# Nanobody replacements at a site on a C-type lectin domain

A tryptophan, with its broad indole ring, is the most distinctive residue of the site examined here. It lies in a loop of the target, a C-type lectin domain-containing protein from Unidentata, and the binder is a nanobody of 116 residues. All structures and binding effects below are computed estimates that only experiments could confirm.

Target sequence: MNQGNCYHVLETQESWNASQNRCLSLGATLAVFGDLEKLIGAMTVREPFNHWIGLHRSSEERWKWPDGTLFKNNFEVEGDGGCAYVKDRAVSSANCAVWKEGLCSLKGLMNHKLCRTT

Starting binder sequence: EVQLVESGGGLVQAGGSLRLFCAASGFTFSSATMAWLRQAPGKRREWVALITSGGSTLYADSVKDRFTISRDNAKNTVSLQMNSLKPEDTAIYFCARERPYRGPLWGQGTQVTVSS

Computed backbone of the complex, before any changes:
């Protein structure tokens, strides 16, 4: 395990907002990352990878991370939705109200119990 | 206390139809977003459809145009009309109440089996 980033998959499918609230309750946010390939490499893939991430937007606005930081367009986000998710090896978007499993970032929280390997 | 009781499941041949019902109690039904999920043997529980308090509906791609969710606030019920059923739709179907912070609650489920 690297000392950089830690990610946790939520077990419950919920809306984007509910998933973000769940991540916040764990001291995290929905996933924030700069490199999609590194994110995918950090995860164990046993089934289709399909999770909410932190990118979101209001109608016609630019994509933002949960802290309000503007997305740098360093990867493509497909679709016309207001909330982004990772599916397999791509980022797409959907209506924020649909239910998906969220992916939380625990960046800077490597000693968090959810980040410890056993 | 909150209760969600599903019914209407059964055995049906491929191409057939079933209508599921969910009786809800113990909360203000008219203000809640309600959903259906399903769990096939050996698979994770997956979202199927939802209906907001205002009546707006959304569906998973796999059931879009075949399933219809509806609600009756006078009777505190949610229904799922399932048409053009496929063997892949075989699963336990759960009625769920959305809770944005505390996580969803769901009932015991009703079995739907679609034979080929």
């Amino acid at each position: 395990m690297n000392q950089g980033n830690c990610y946790h998959v939520l077990e419950t499918q919920e809306s984007w907002n509910a998933s973000q609230n769940r991540c916040l309750s764990l001291g995290a946010t929905l996933a924030v990352f700069g490199d999609l390939e590194k994110l995918i490499g950090a995860m164990t893939v046993r089934e289709p990878f399909n999770h909410w991430i932190g990118l979101h937007r209001s109608s016609e606005e630019r994509w933002k991370w949960p802290d309000g930081t503007l997305f740098k367009n360093n990867f493509e986000v497909e679709g016309d939705g207001g909330c982004a998710y990772v599916k397999d090896r791509a980022v797409s978007s959907a209506n924020c109200a649909v239910w998906k499993e969220g992916l939380c970032s625990l960046k800077g929280l490597m000693n968090h119990k959810l980040c410890r390997t056993t | 206390e909150v209760q969600l009781v599903e019914s209407g499941g059964g055995l049906v041949q491929a191409g057939g139809s079933l209508r599921l019902f969910c009786a809800a109690s113990g909360f203000t039904f008219s203000s809640a977003t309600m959903a259906w999920l399903r769990q096939a043997p050996g698979k994770r529980r997956e979202w199927v459809a939802l209906i907001t308090s205002g009546g707006s509906t959304l569906y998973a791609d796999s059931v879009k145009d075949r399933f219809t969710i509806s609600r009756d606030n006078a009777k505190n019920t949610v229904s799922l009309q399932m048409n053009s059923l496929k063997p892949e739709d075989t699963a336990i179907y759960f009625c769920a109440r959305e809770r944005p912070y505390r996580g969803p609650l769901w009932g015991q489920g009703t079995q739907v089996t679609v034979s080929s």

Numbering is sequential along each chain and follows no antibody scheme. The tryptophan is target W99, which shares a loop with N95, A97 and V98. The site also includes target E101, the loop from E11 to S15, and the helical residues A18, N21 and R22.

In the starting model, binder A35, L37, W47, E98 and P104 surround target W99, and binder R44 forms a salt bridge with target E101. Each trial makes one replacement in the best binder so far, called the reference.

## Trial 1: G54->D

If G54->D is built into the binder, the target is predicted to find it a looser partner. Neither the glycine nor the aspartate at this CDR2 position keeps a steady contact with the target, so the contacts do not explain the loss. The reference is unchanged.

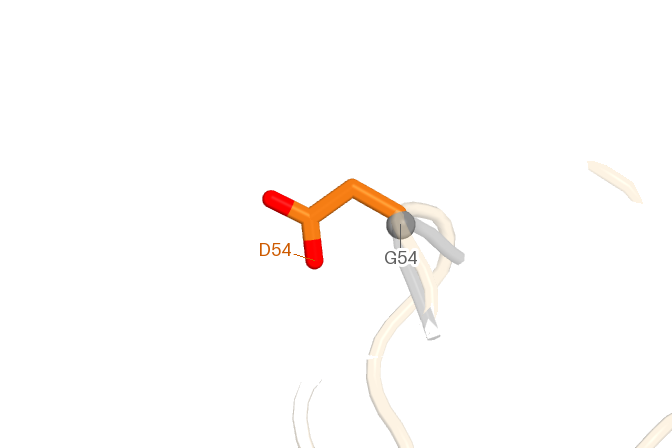
Close-up of G54->D, with no target residue near enough to draw; in the close-ups the old side chain is gray, the new one orange and target residues blue. Here and below, any dashes link polar atoms that lie close in one sampled model; the text follows the consensus of the predictions, so the two can differ.

## Trial 2: A35->E

The predicted result for A35->E is that binding deteriorates sharply. The CDR1 alanine rests against target W99, whereas the glutamate variant cannot be placed on the target with confidence. A long, charged side chain probably suits this nonpolar contact poorly, since burying a carboxylate means stripping away its water. Alanine stays.

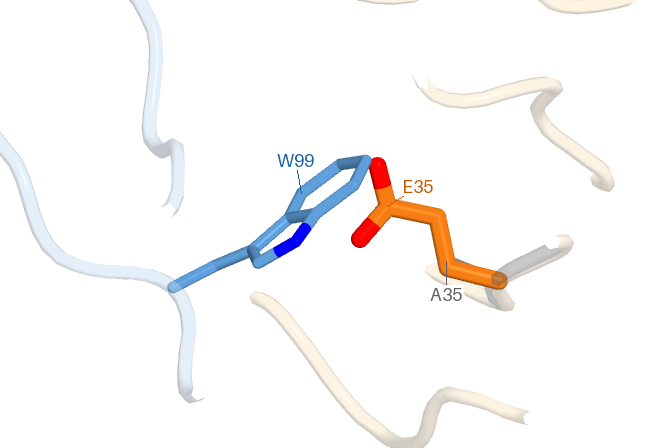
A35->E beside target W99, with the variant laid onto the earlier design's pose.

## Trial 3: E98->N

With E98->N, the binder is expected to hold the target far less firmly. This CDR3 glutamate lies against target W99, and no reliable complex emerges with asparagine. The replacement shortens the side chain and removes its charge, so this trial cannot separate the two effects. Glutamate is retained.

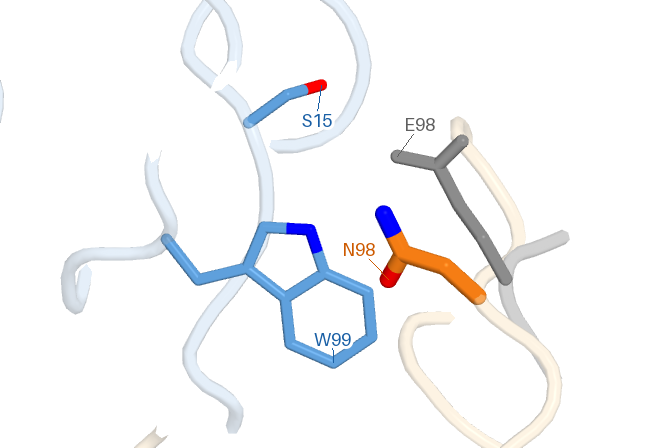
E98->N with target S15 and W99, superimposed on the earlier design's pose.

## Trial 4: G103->N

G103->N makes the binder a much looser partner in the prediction. The CDR3 glycine only grazes target E14 and R22, yet asparagine leaves the binding arrangement uncertain. There may be little room for a side chain here, or the loop may need the backbone freedom of glycine. The replacement is dropped.

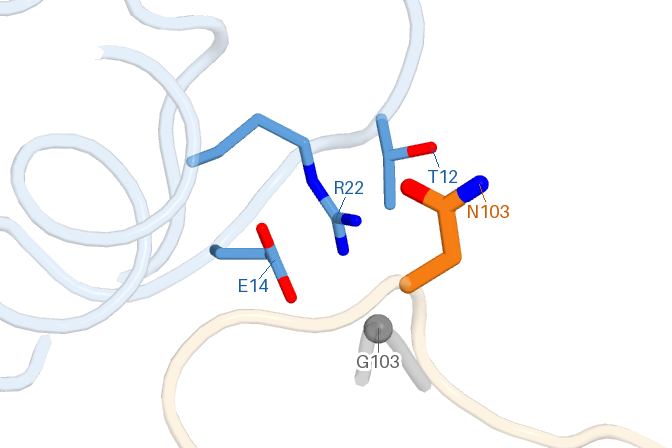
G103->N with target T12, E14 and R22, overlaid on the earlier design's pose.

## Trial 5: E98->D

For E98->D, computed binding deteriorates greatly. The glutamate's contact with target W99 gives way to a model with no dependable placement. Aspartate keeps the negative charge but is one methylene shorter, which suggests that charge alone is insufficient and reach matters. The reference keeps E98.

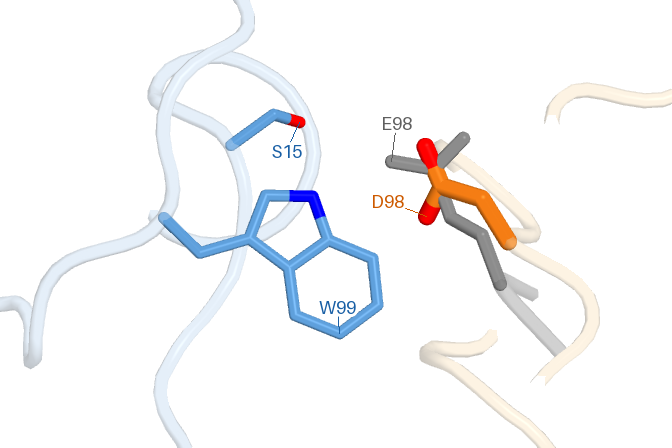
Close-up of E98->D with target S15 and W99.

## Trial 6: R102->E

With R102->E, the binder is predicted to hold the target more firmly. This CDR3 position makes only marginal contact with target R22, both before and after. Reversing the charge plausibly turns repulsion between arginines into attraction, although no salt bridge appears in the model. The variant becomes the reference.

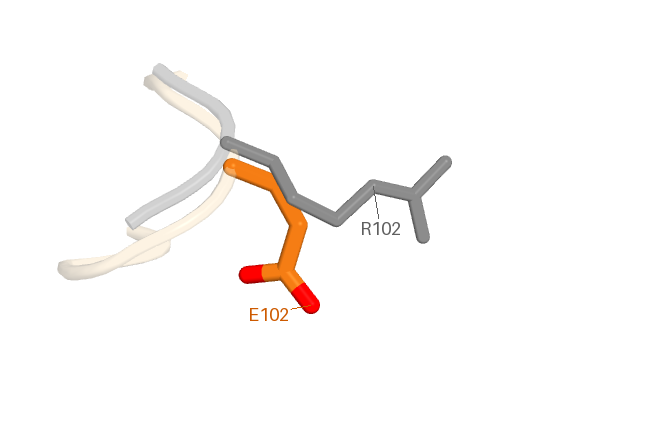
Close-up of R102->E, with no target residue close enough to be shown.

## Trial 7: R99->Y

If R99->Y is introduced, the target is expected to find the binder a far looser partner. Binder R99, in CDR3, just brushes target E14, and the tyrosine variant has no trustworthy bound position. So light a contact does not readily explain the loss, though the positive charge may complement the nearby acid or help organize CDR3. Arginine stays.

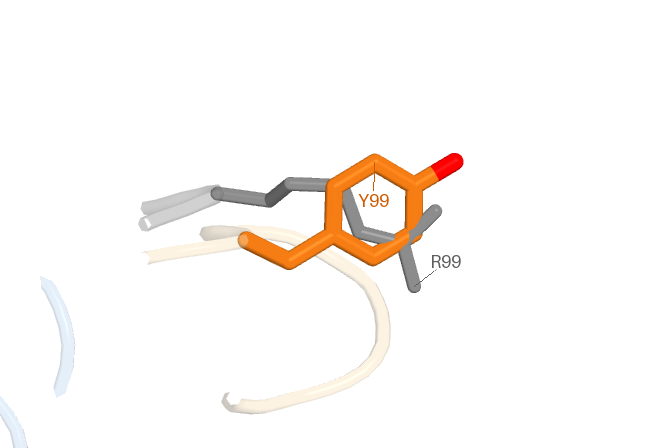
Close-up of R99->Y, where no target residue lies within drawing range.

## Trial 8: L50->V

The outcome for L50->V is a large drop in predicted binding. The CDR2 leucine lightly touches target A97, V98 and W99. Valine packs against W99, and binder W47 gains a hydrogen bond to the backbone of that target residue. These apparent gains leave the result unexplained, although the shorter, branched side chain may fit the loop as a whole less well. Leucine is retained.

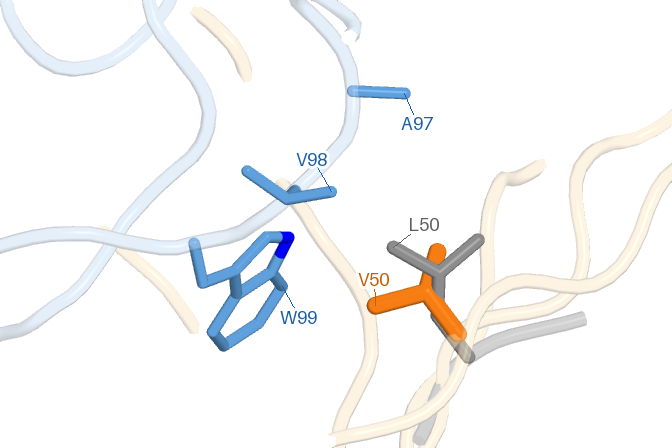
Close-up of L50->V with target A97, V98 and W99.

## Trial 9: P100->W

With P100->W, the modelled hold on the target is much weaker. The CDR3 proline sits against target A18 and makes a backbone hydrogen bond to target N21, while the tryptophan variant yields no convincing complex. Proline probably keeps the loop shaped for this helix, where an indole may be too bulky. The reference is unchanged.

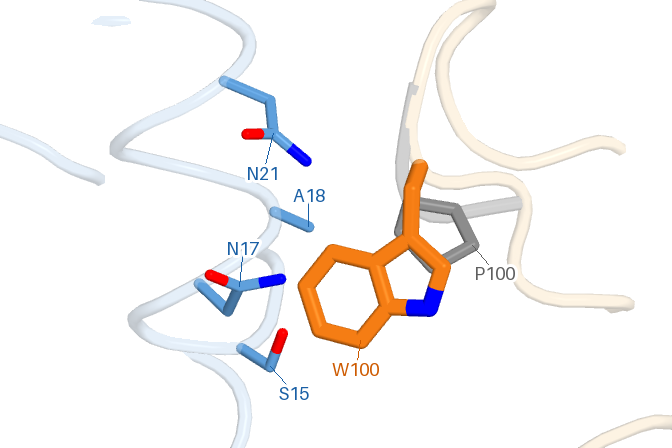
P100->W with target S15, N17, A18 and N21, laid onto the earlier design's pose.

## Trial 10: E98->F

Building in E98->F gives a far looser predicted partner. Phenylalanine might seem a natural neighbor for target W99, which the glutamate contacts, but the variant cannot be positioned reliably. Together with the asparagine and aspartate results, this suggests a need for a long, flexible side chain with a polar tip. E98 remains.

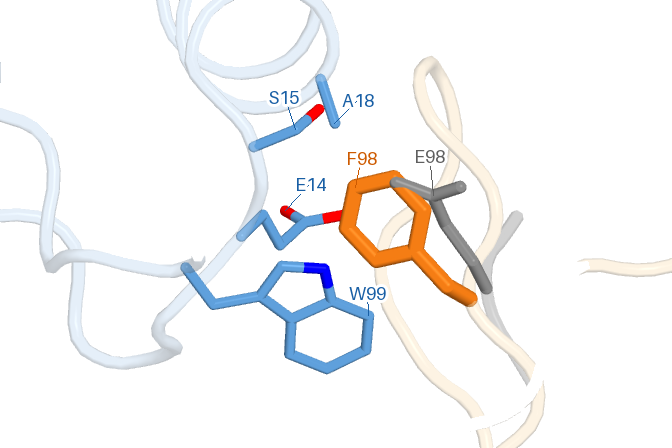
E98->F with target E14, S15, A18 and W99, superimposed on the earlier design's pose.

## Trial 11: R99->N

For R99->N, predicted binding falls steeply. The arginine's faint contact with target E14 is exchanged for a backbone hydrogen bond to target R22, and binder W106 loses its packing against target T12. Both asparagine and tyrosine remove the positive charge, which supports a role for it without isolating it from side-chain shape. The replacement is discarded.

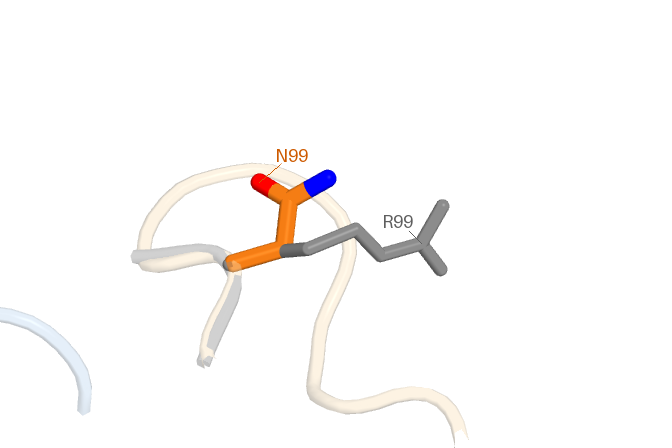
Close-up of R99->N, with no target residue near enough to appear.

## Trial 12: L58->Y

With L58->Y, the binder is expected to hold the target more firmly. The CDR2 leucine packs against target N95, A97 and V98. Tyrosine gives up A97 but keeps the others and adds a hydrogen bond to N95, while binder L50 settles against target W99. A ring with a hydroxyl appears well matched to this partly polar, partly nonpolar loop.

Binder W106 again loses contact with target T12, so that loss alone is unlikely to explain trial 11. This variant, which also carries R102->E, becomes the reference.

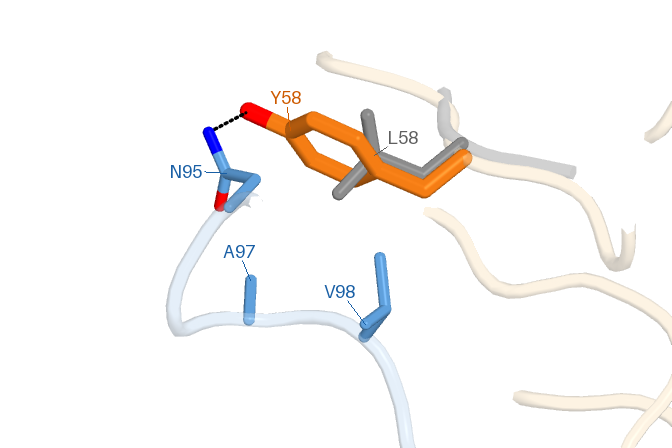
Close-up of L58->Y with target N95, A97 and V98.

## Trial 13: A35->V

If A35->V is added, the target is predicted to find the binder an essentially unchanged partner. Valine rests against target W99, as alanine does. Binder E98 gains a hydrogen bond to that tryptophan, while binder P104 loses contact with target T12. A slightly larger nonpolar group seems to be tolerated without net benefit, and the reference keeps alanine.

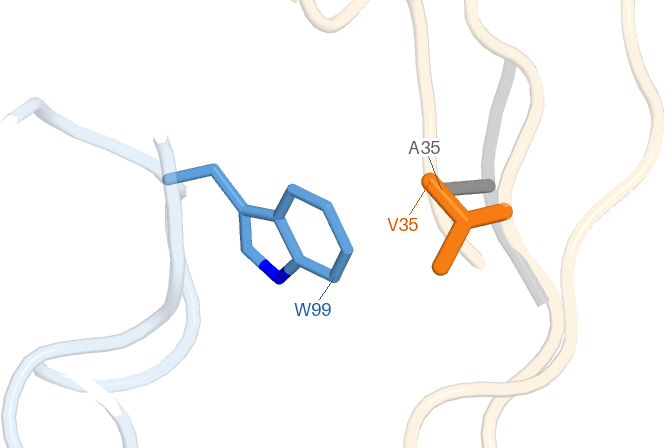
Close-up of A35->V beside target W99.

## Trial 14: P104->K

The computed result for P104->K is a severe loss of binding. This CDR3 proline contacts target T12, E14 and W99, linking the site's two main loops. Lysine could in principle pair with E14, but the variant has no reliable placement. The compact, rigid ring probably supplies a fit that a flexible, charged chain cannot. Proline stays.

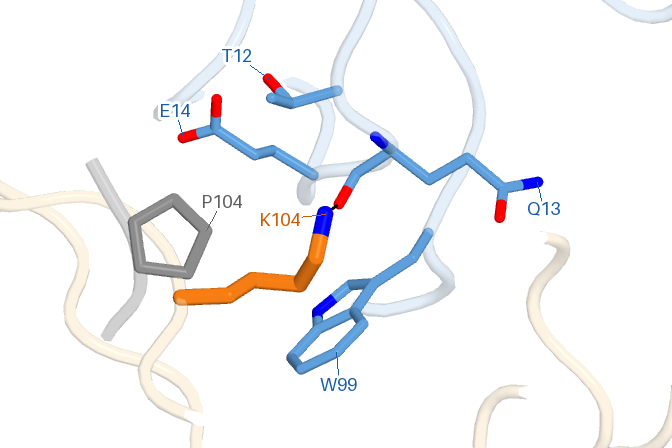
Close-up of P104->K with target T12, Q13, E14 and W99.

## Trial 15: A35->G

With A35->G, the predicted hold on the target weakens greatly. Glycine removes the methyl group that meets target W99, and the bound arrangement becomes uncertain. It may leave a gap or loosen the binder's backbone. With valine tolerated and glutamate disfavored, the position appears to need a small nonpolar side chain. A35 is retained.

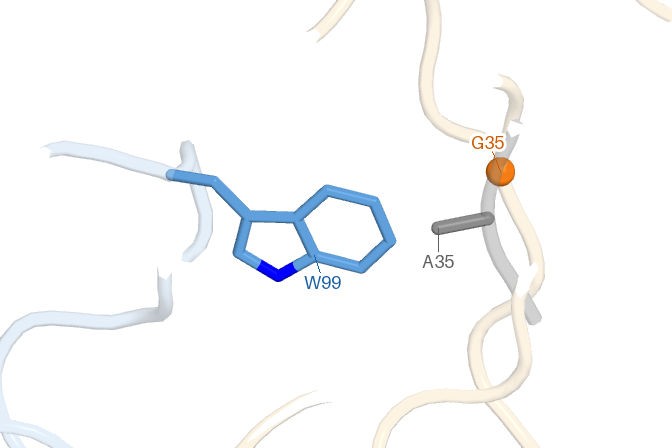
Close-up of A35->G beside target W99.

## Trial 16: E98->D

Introducing E98->D into the current reference makes it a far looser predicted partner. Here the glutamate hydrogen-bonds to target S15 as well as packing against target W99. Aspartate keeps the packing but loses that bond and places its charge near the like-charged target E14. Binder Y58 also loses its hydrogen bond to target N95, and binder P100 its backbone bond to target N21.

The result agrees with trial 5 and suggests that glutamate's extra length carries the carboxylate to a favorable partner. The reference is unchanged.

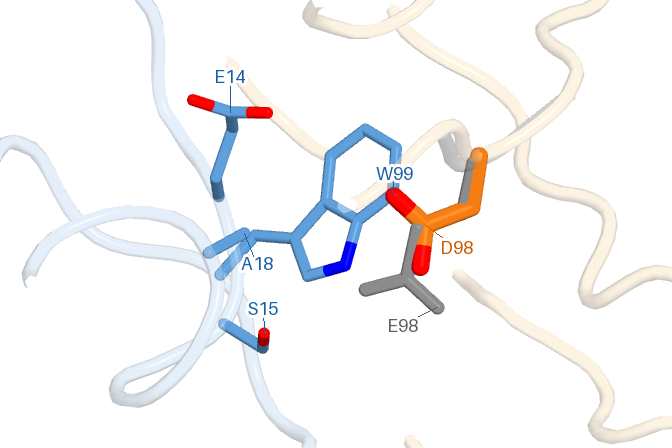
Close-up of E98->D with target E14, S15, A18 and W99.

## The best design and what the target favors

The best design is the reference from trial 12, carrying R102->E and L58->Y. It is predicted to bind far better than the starting binder, with moderate confidence in the modelled interface.

Final binder sequence: EVQLVESGGGLVQAGGSLRLFCAASGFTFSSATMAWLRQAPGKRREWVALITSGGSTYYADSVKDRFTISRDNAKNTVSLQMNSLKPEDTAIYFCARERPYEGPLWGQGTQVTVSS

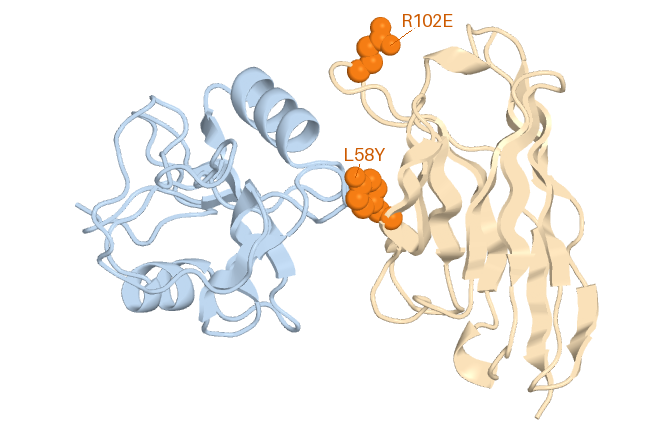
The whole final complex, with the target pale blue, the binder pale orange and the side chains that differ from the start as orange spheres.

The predictions favor a close fit around target W99, supplied by binder A35, L37, W47, L50, E98 and P104. Binder position 35 needs a small nonpolar side chain, position 50 prefers leucine to valine, and position 98 prefers glutamate, which reaches target S15. Framework L37, W47 and R44 also contribute contacts, with R44 pairing with target E101, but their alternatives are untested.

Around this core, the predictions favor binder tyrosine at 58 against target N95 and V98, and glutamate over arginine at 102 near target R22. Binder P100 and Y101 meet the helix through backbone hydrogen bonds and packing. The changes to avoid are glutamate or glycine at binder position 35, aspartate at 54, shorter or aromatic side chains at 98, and the tested departures from R99, P100, G103 and P104, which probably help CDR3 match the site.